A 63-residue minibinder against the C-P lyase protein PhnG

The target is the phosphonate C-P lyase system protein PhnG from a Rhodospirillaceae bacterium; the sequence shown may be only one domain of it.

Target sequence: MNLDKRSDLEPGPDAARQRWMAVLARAACPELEAAWETTAERPGHTWLRKPETGMSMIRARTGGNGQPFNLGEVTVTRCALKIADGTMGVAYIKGRAHRHAELAALFDALLQDETRHDEIEGRVIAPLERNGQERKATMQRKAAATRVDFFTMATGRKAK

Starting binder sequence: MSRSSSRRSRRRRDRARRLARIHLRALADDVRDDLDLDAGGLEIEVDEDNVNSFLSFLLEPRR

Backbone model:
């Protein structure tokens, strides 16, 4: 890709990449491994930046108008690679996750290829996104069920 | 004092910075969901120090 020719004035293309990068980052690594095993014509790659694990400070604020404060640190793994056609893939994954970062970067590079994008989107990205949404919805239902049990106990009422 | 090649380096750096912010936003959203911070009224910010750290990682010749 010739990034030097395209100016920073072009809006919007980052939104699609932001989505698939978020989906890849939140996927379970075994899901990415399985998707990679079914990917046709897997290219070779070289490292521009080998996977590196470090810490990232998380800053937060209350209500959007409070003073920011350091909430804590999370472990992150980041990498950058170039596939055989020269396309760069990048990953930034929560946790100590070298293989996860490698797979995410490989798919990031492949998704930038207009001839492969739709196939990978349909086979890999859309199902991963759905699975992630289902995991989140399940966690939210469990949290809500816990709150209902608390209210029931707090009323103190006994059925006759 | 910029050199003739510094314009190309600036554009490459700006694109890399946008990429870094995309990842940091995704991390912030992931942390918010994991910790259920919406219930506590906390907002996670994209921290520019983290953006700059990832930018340096992307632009350096080695890790």
């Amino acid at each position: 890709m010739n990034l030097d020719k395209r100016s920073d004035l072009e809006p919007g293309p980052d939104a699609a990449r932001q989505r698939w990068m978020a989906v890849l980052a939140r996927a379970a690594c075994p899901e990415l491994e399985a998707a990679w095993e079914t990917t046709a014509e897997r290219p070779g790659h070289t490292w521009l930046r080998k996977p590196e694990t470090g810490m990232s400070m998380i800053r937060a604020r209350t209500g959007g108008n409070g003073q920011p404060f350091n909430l804590g640190e999370v472990t992150v793994t980041r990498c950058a690679l170039k596939i055989a056609d020269g396309t760069m893939g990048v990953a930034y994954i929560k946790g100590r996750a070298h293989r996860h970062a490698e797979l995410a970067a490989l798919f990031d590079a492949l998704l930038q290829d207009e001839t492969r994008h739709d196939e990978i989107e349909g086979r890999v990205i859309a199902p991963l996104e759905r699975n992630g949404q289902e995991r989140k919805a399940t966690m939210q239902r469990k949290a809500a069920a816990t709150r209902v049990d608390f209210f029931t106990m707090a009323t103190g009422r006994k059925a006759k | 004092m910029s050199r003739s090649s510094s314009r190309r380096s600036r554009r490459r750096r700006d694109r890399a910075r946008r990429l870094a912010r995309i990842h940091l936003r995704a991390l912030a959203d992931d942390v918010r969901d994991d910790l259920d911070l919406d219930a506590g009224g906390l907002e996670i910010e994209v921290d520019e120090d983290n953006v700059n750290s990832f930018l340096s990682f992307l632009l350096e010749p080695r890790r």

No experimental measurements were used: the structures, contacts and binding effects described here are all computational predictions.

The first round made three substitutions in the starting binder, L19M and L35F in helix 1 and L42I in the first strand. The triple variant scored level with its parent, which was kept. In the parent, L19 lay against the target's R17, M21 and V90; M19 kept the first two and lost V90. F35 found no lasting contact, and I42 gave up L42's hold on T62 and F69 for a looser position near A60, R61 and T62. All these side chains are nonpolar, which may be why the exchange cost so little, but the three effects cannot be separated.

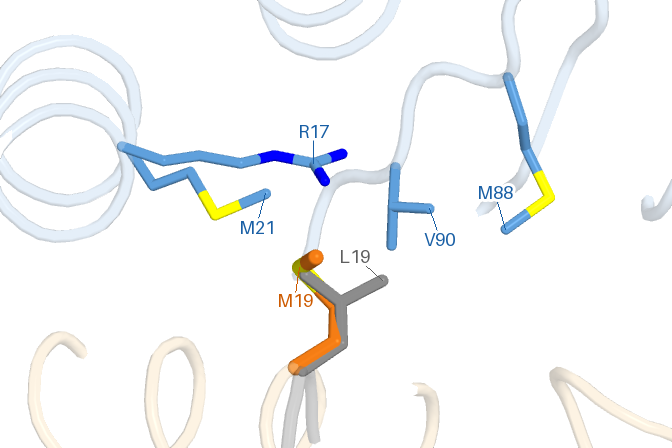
Close-up of L19M, with the old side chain in gray, the new one in orange and the target's R17, M21, M88 and V90 in blue. Each close-up shows one of several predicted models, with close polar atoms joined by dashes; the text follows the consensus of the predictions, so the two can differ.

The next round made one substitution, F54I, in helix 2. The model ranked it far below the parent, which stayed in place. F54 had rested against the target's R78 and Y92. With isoleucine there, the model could no longer place the binder on the target with any certainty, so there are no new contacts to compare. Isoleucine is nonpolar too, so a simple loss of greasy character is not the answer, and the contacts do not explain the size of the drop.

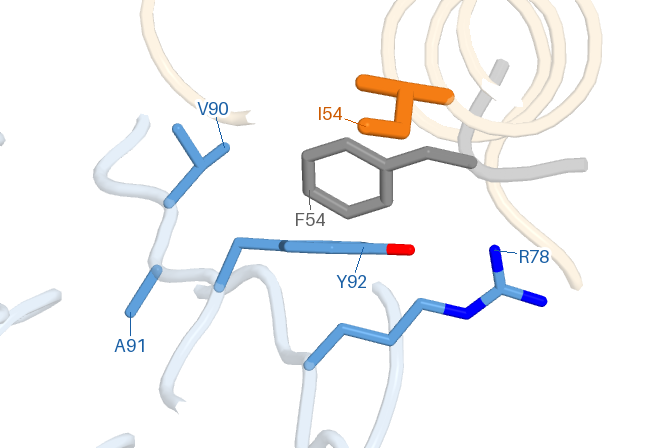
Close-up of F54I beside the target's R78, V90, A91 and Y92.

P61A came next, in the loop near the binder's C-terminal end. This variant is predicted to bind better, and it became the new parent. P61 had only grazed the target's R49; A61 sat lightly among L48, R49, A80 and M88. Elsewhere, the binder's V31 gained contact with V74 and R62 with M88, while L19 lost V90 and the backbone of E60 lost its hydrogen bond to R49. One plausible reading is that the smaller alanine lets the chain end settle closer to this largely nonpolar patch.

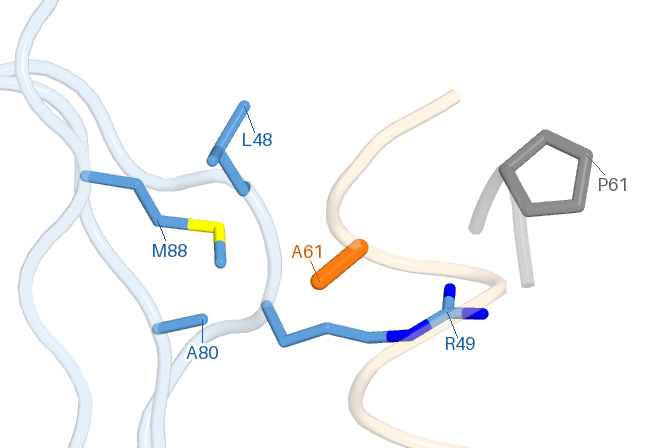
Close-up of P61A near the target's L48, R49, A80 and M88, with the old binder laid onto the new pose.

The following round combined L19M in helix 1 with I44F in the first strand and E45R in the loop just after it. By the model, this variant is less likely to bind than the parent, so it was dropped. M19 kept L19's contacts with R17 and M21, and F44 added L71 to I44's contact with I58. The larger change was at 45, where the parent's glutamate formed a salt bridge with the target's R61. Arginine kept the backbone pairing with R59 but put a second positive charge beside R61, while the binder's E43 took up a salt bridge with that residue. Repulsion between like charges probably contributed, though the round does not isolate it.

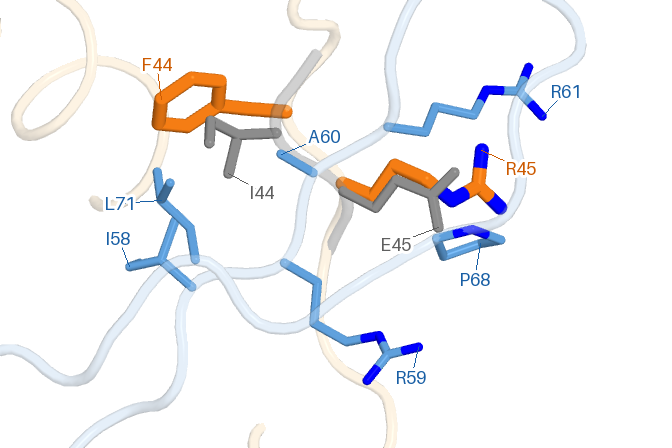
Close-up of I44F and E45R facing the target's I58, R59, A60, R61, P68 and L71.

L27F, in the middle of helix 1, was then tried alone. It made no real difference to the score, and the parent was retained. L27 had touched the target's I58, V74, V76 and K94; F27 kept all four and added S56 and Y92. The binder's L19 and H23 also reached V90, but its R32 came close to the like-charged R26. The wider contact of the larger aromatic ring did not translate into stronger predicted binding here.

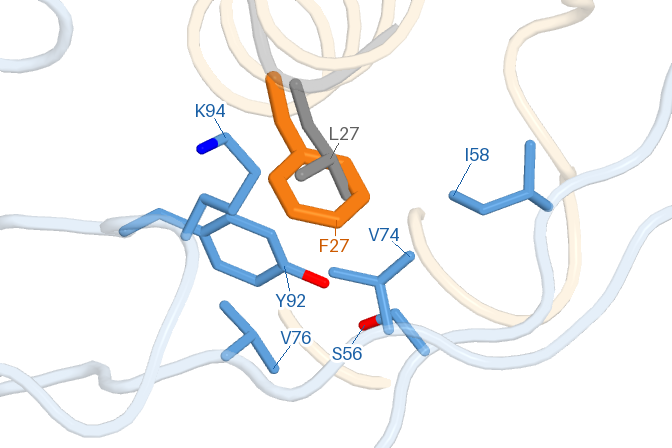
Close-up of L27F among the target's S56, I58, V74, V76, Y92 and K94.

Two substitutions followed, D30V in helix 1 and D49E in helix 2. Together they are expected to help, and the double variant became the new parent. D30 had lain against the target's K94; V30 touched A25, R26 and K94. Residue 49 had no lasting contact in either form, so D30V is the likelier source of the gain, though it was never tested alone. Valine's nonpolar side chain may suit A25 and the carbon-rich stretches of R26 and K94. Neighboring contacts also shifted: L19 exchanged M21 for V90, and L27 lost I58 and V74.

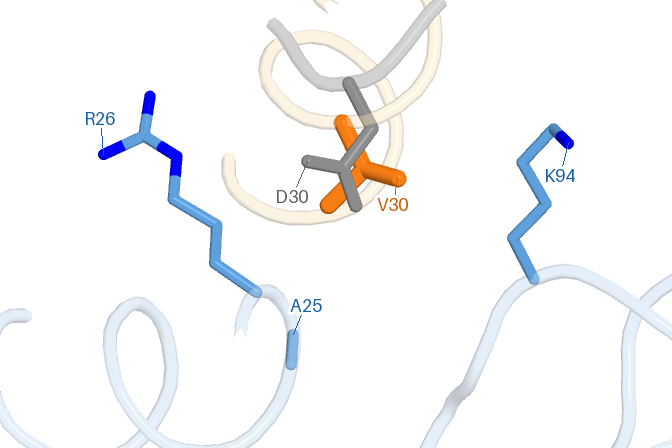
Close-up of D30V with the target's A25, R26 and K94.

Another round changed three positions along helix 1: L19I, H23T and L27F. The modelled interface improved, and the variant was carried forward as the parent. I19 kept L19's contact with the target's V90 but not the one with R17. T23 stayed against M21 and Y92, giving up H23's contact with A91. F27 exchanged L27's contact with K94 for one with I58 while keeping V76 and Y92. The binder's R18 and R25 also gained D14 and Q18. L27F had been neutral alone in an earlier parent, so the gain may depend on its partners or on the changed background; the round does not say which substitution mattered most.

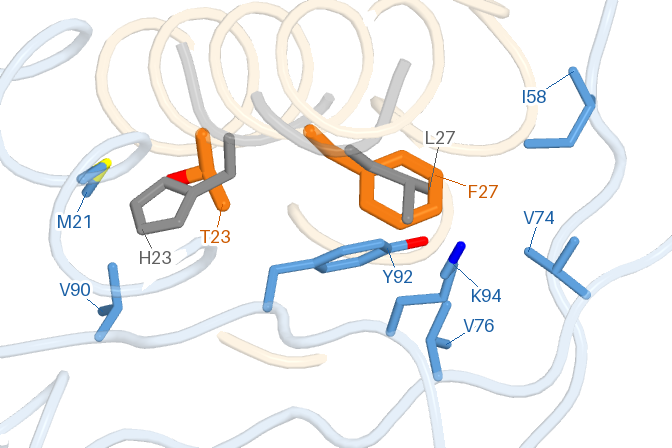
Close-up of H23T and L27F with the target's M21, I58, V74, V76, V90, Y92 and K94.

Position 54 in helix 2 was revisited with F54V. The variant scored about as well as the parent, which was not replaced. F54 now touched the target's R78, V90 and Y92, and V54 kept only Y92. In partial exchange, F27 gained V74, N50 gained a hydrogen bond to S56, and L58 reached M88. These contacts may have offset the smaller side chain. The result also means that an aromatic ring at 54 is not strictly required in this background, and it leaves the earlier failure of isoleucine unexplained.

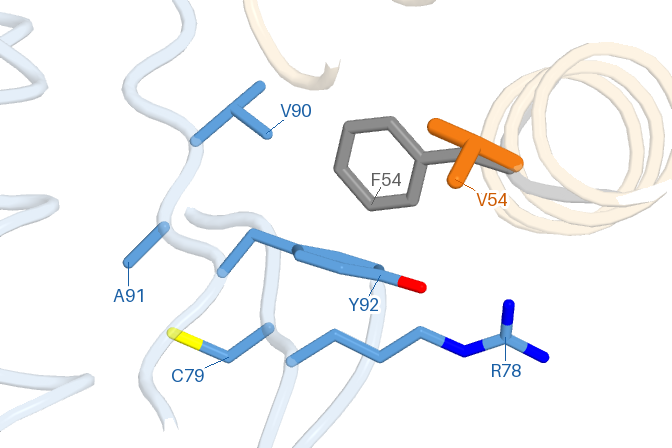
Close-up of F54V near the target's R78, C79, V90, A91 and Y92.

The next variant carried D29E in helix 1, D38L in the loop that follows it, and R62L near the C-terminal end. No meaningful change in binding was predicted, and the parent stood. E29 kept D29's hydrogen bond to the target's Q18 and added a salt bridge with R26. L38, like D38, had no lasting contact. L62 gained the nonpolar M88, while the binder's L42 lost F69. The new contacts did not add up to a predicted advantage.

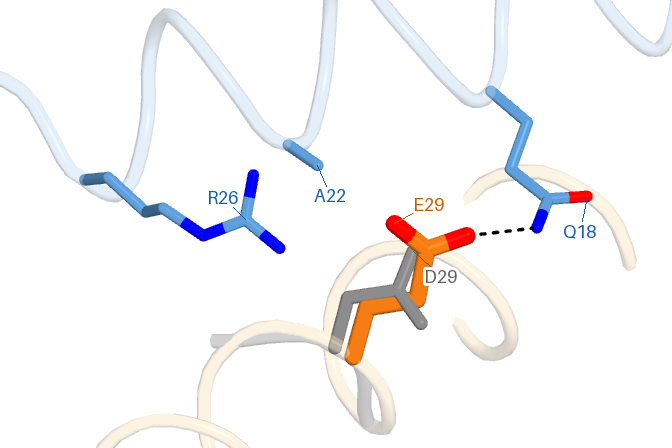
Close-up of D29E with the target's Q18, A22 and R26.

D38L was then paired with D36G, both in the loop after helix 1. The model put this variant on a par with the parent, and nothing was carried forward. Neither aspartate had a lasting contact with the target. G36 came only slightly near Q140, and L38 again found no partner. With so little contact before or after, a neutral result is unsurprising.

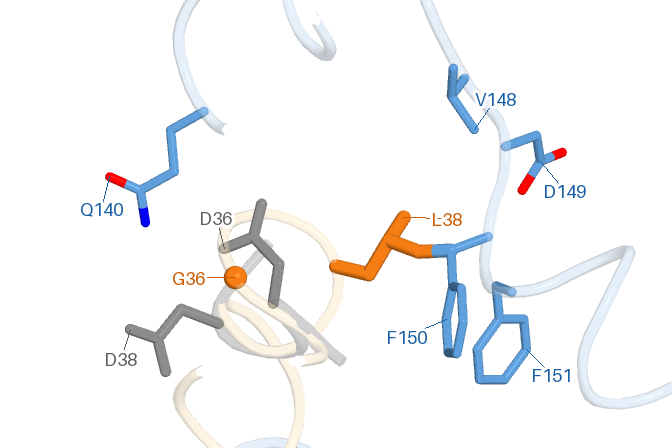
Close-up of D36G and D38L near the target's Q140, V148, D149, F150 and F151, with the old binder laid onto the new pose.

Three contacting residues changed together in the following round: T23K and F27G in helix 1, and N50M in helix 2. This variant is predicted to bind far worse, and the parent was kept. In the parent, T23 touched the target's M21 and Y92, F27 filled the space by I58, V76 and Y92, and the side chain of N50 formed a hydrogen bond to the backbone of M57. The model could not settle on a trustworthy placement for the variant. Glycine leaves nothing to fill F27's place, and methionine cannot supply N50's polar contact; either loss could have contributed, as could the lysine.

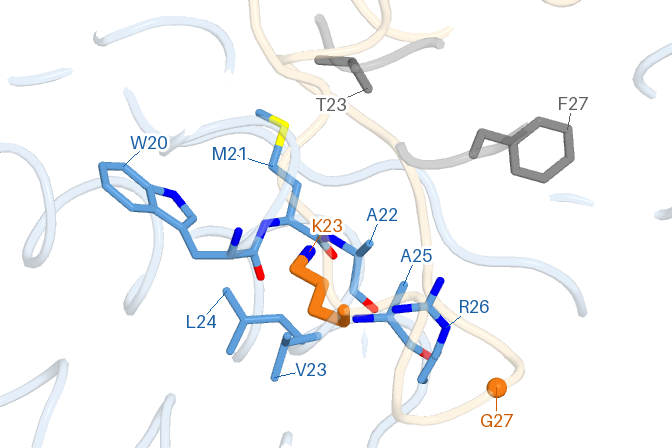
Close-up of T23K and F27G near the target's W20, M21, A22, V23, L24, A25 and R26, with the variant laid onto the earlier design's pose.

Helix 2 was changed next at two adjacent positions, S53T and F54W. The modelled interface deteriorated, and the pair was rejected. S53 had formed a hydrogen bond to the target's R78; T53 merely came near it. W54 held on to F54's neighbors R78, V90 and Y92 and added C79, so contact at 54 was not lost. The missing hydrogen bond and the bulk of tryptophan are both possible causes, and the round cannot choose between them.

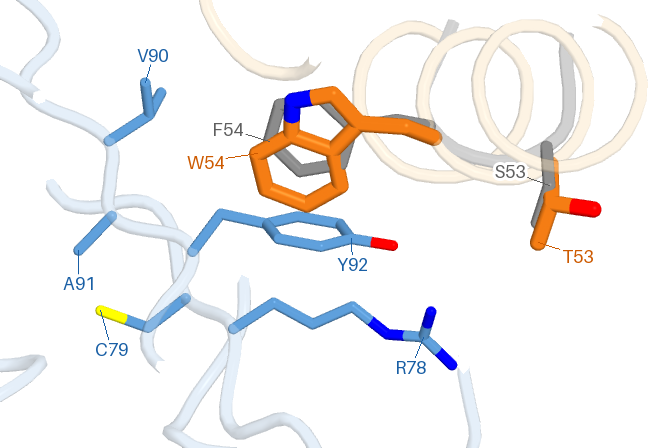
Close-up of S53T and F54W beside the target's R78, C79, V90, A91 and Y92.

V31L in helix 1 was combined with R62L near the C-terminal end. The score barely moved, and the parent remained. L31 kept V31's contact with the target's I58, and L62 again gained M88. Around them, F27 exchanged I58 for V74, I44 lost I58, and D33 touched R26. Valine and leucine are both nonpolar, which probably explains why either is tolerated at 31.

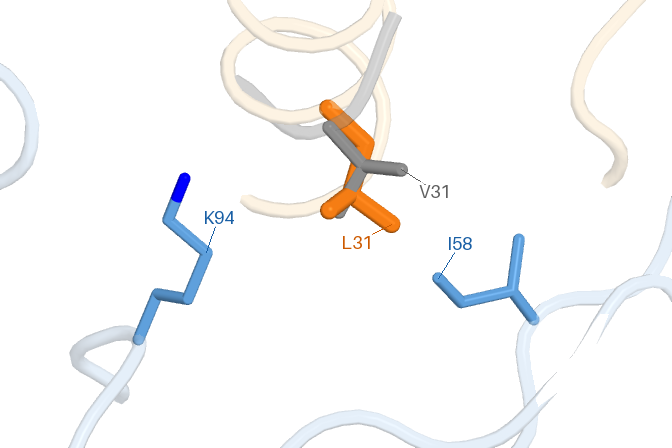
Close-up of V31L with the target's I58 and K94.

A26S was a single substitution on the face of helix 1 turned toward the target. It is predicted to bind about as well as the parent, which was retained. A26 had rested on the target's Q18, M21 and A22. S26 stayed against Q18, and its side chain formed hydrogen bonds to the backbone of Q18 and A22, but the contact with M21 was lost. The polar gain and the nonpolar loss may have roughly cancelled.

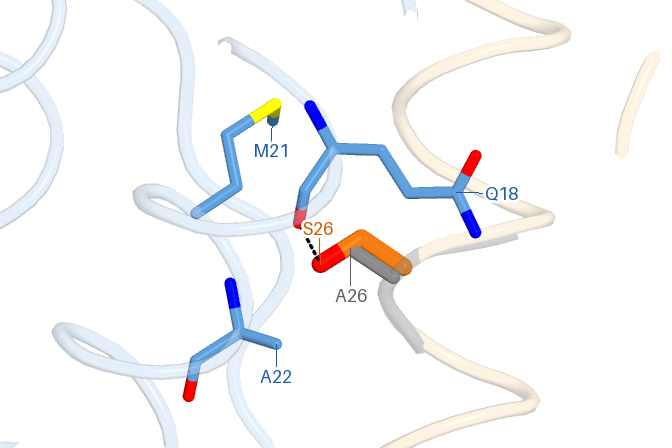
Close-up of A26S with the target's Q18, M21 and A22.

D34E, near the end of helix 1, lengthened an acidic side chain by one carbon. The model saw no clear difference, so the parent stayed. Both residues formed a salt bridge with the target's K94. The negative charge was preserved, which is probably why the extra length mattered little.

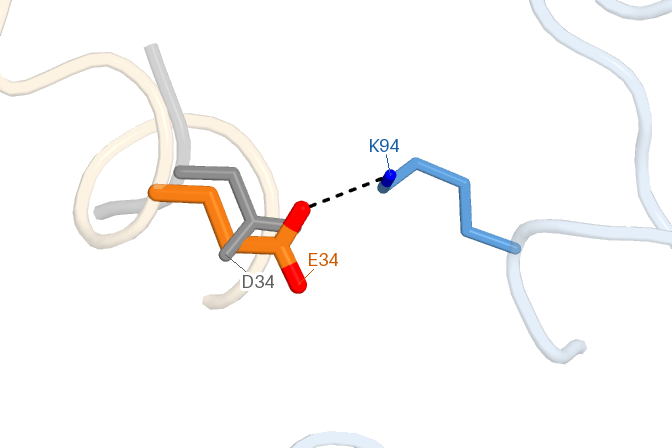
Close-up of D34E and the target's K94.

D29E returned, this time alone. Its score was again close to the parent's, and it was not adopted. As before, glutamate kept the hydrogen bond to the target's Q18 and added a salt bridge with R26. Tested without companions, the extra salt bridge still brought no predicted gain, a reminder that a new contact in a model need not mean stronger predicted binding.

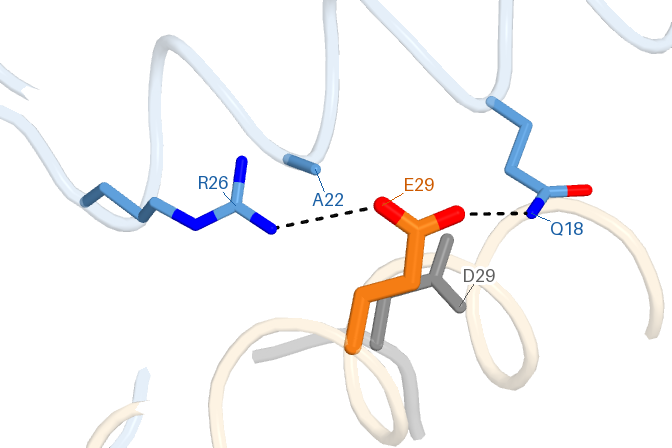
Close-up of D29E alone, with the target's Q18, A22 and R26.

L55A was made in helix 2. It left the prediction essentially unchanged, and the parent was kept. Neither leucine nor alanine had a lasting contact with the target, so trimming the side chain removed nothing from the interface.

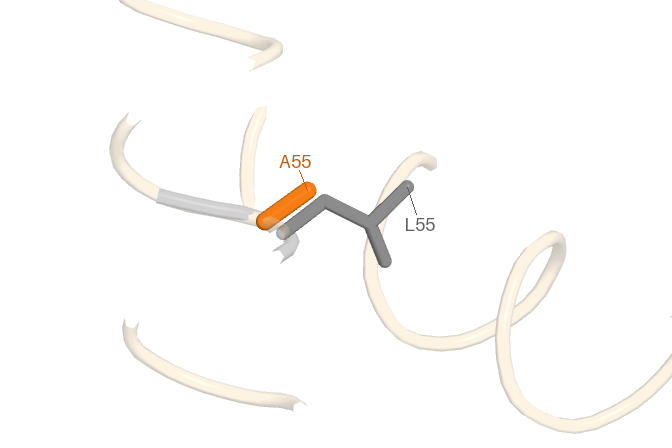
Close-up of L55A, where no target residue is close enough to be drawn.

A39L was made in the loop between helix 1 and the first strand. The variant was neither more nor less likely to bind, by the model, and did not replace the parent. This position, too, had no lasting target contact in either form, and the larger nonpolar side chain found nothing to rest against.

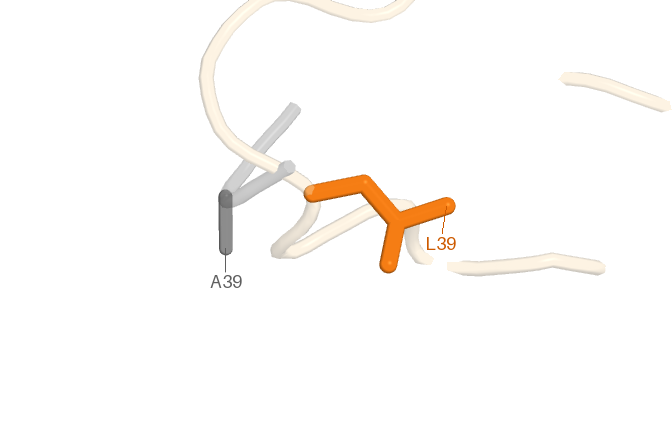
Close-up of A39L, where no target residue is close enough to be drawn.

That was the last round. The best design overall is the parent that emerged from the L19I, H23T and L27F round, which also carries P61A, D30V and D49E. It is predicted to bind far better than the starting binder.

Final binder sequence: MSRSSSRRSRRRRDRARRIARITLRAFADVVRDDLDLDAGGLEIEVDEENVNSFLSFLLEARR

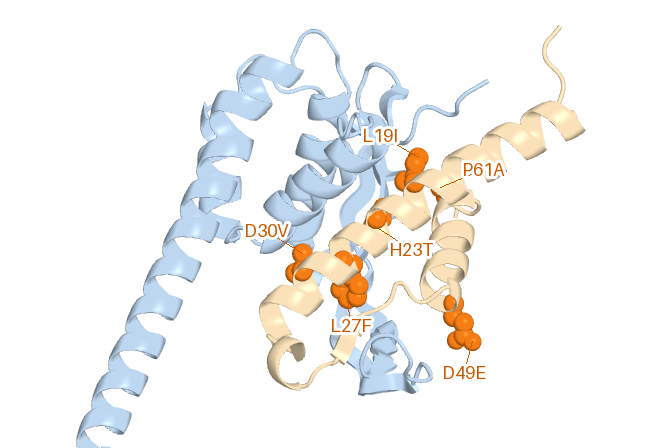
The whole final complex, with the target in pale blue, the binder in pale orange and the side chains that differ from the start as orange spheres.

What the predictions favor against this target is a mostly nonpolar helix 1 with acidic residues toward its end. Positions 19, 23, 27, 30 and 31 meet the target's M21, V90, Y92, I58, V76 and R26. Isoleucine, threonine and phenylalanine at 19, 23 and 27 did well as a set, though their separate shares are unknown. Valine at 30 probably helped, with the doubt that D49E came with it. Position 31 accepted valine or leucine, and 26 accepted alanine or serine. At 34, an acidic side chain of either length suited K94; D33 pairs with R26 and K136 but was never varied.

In the strand region, the backbone at 41, 43 and 45 pairs with G63, R61 and R59. A negative side chain at 45 suits R61, and the one variant with arginine there was predicted to be worse, though two other changes accompanied it. In helix 2, N50 and S53 offer hydrogen bonds to the M57 backbone and to R78, and F57, never varied, lies against R49, E52, R78 and C79. Phenylalanine at 54 is the safest choice: valine held level in a later parent, isoleucine failed badly in the first, and tryptophan did worse alongside S53T. Near the C-terminal end, small alanine at 61 was favored over proline.

The predictions advise against emptying position 27 while also changing 23 and 50, and against adding positive charge beside R61. They also suggest expecting little from positions 38, 39 and 55, which have no lasting contact with the target, and not counting on an added contact, such as the salt bridge from E29, to improve binding by itself.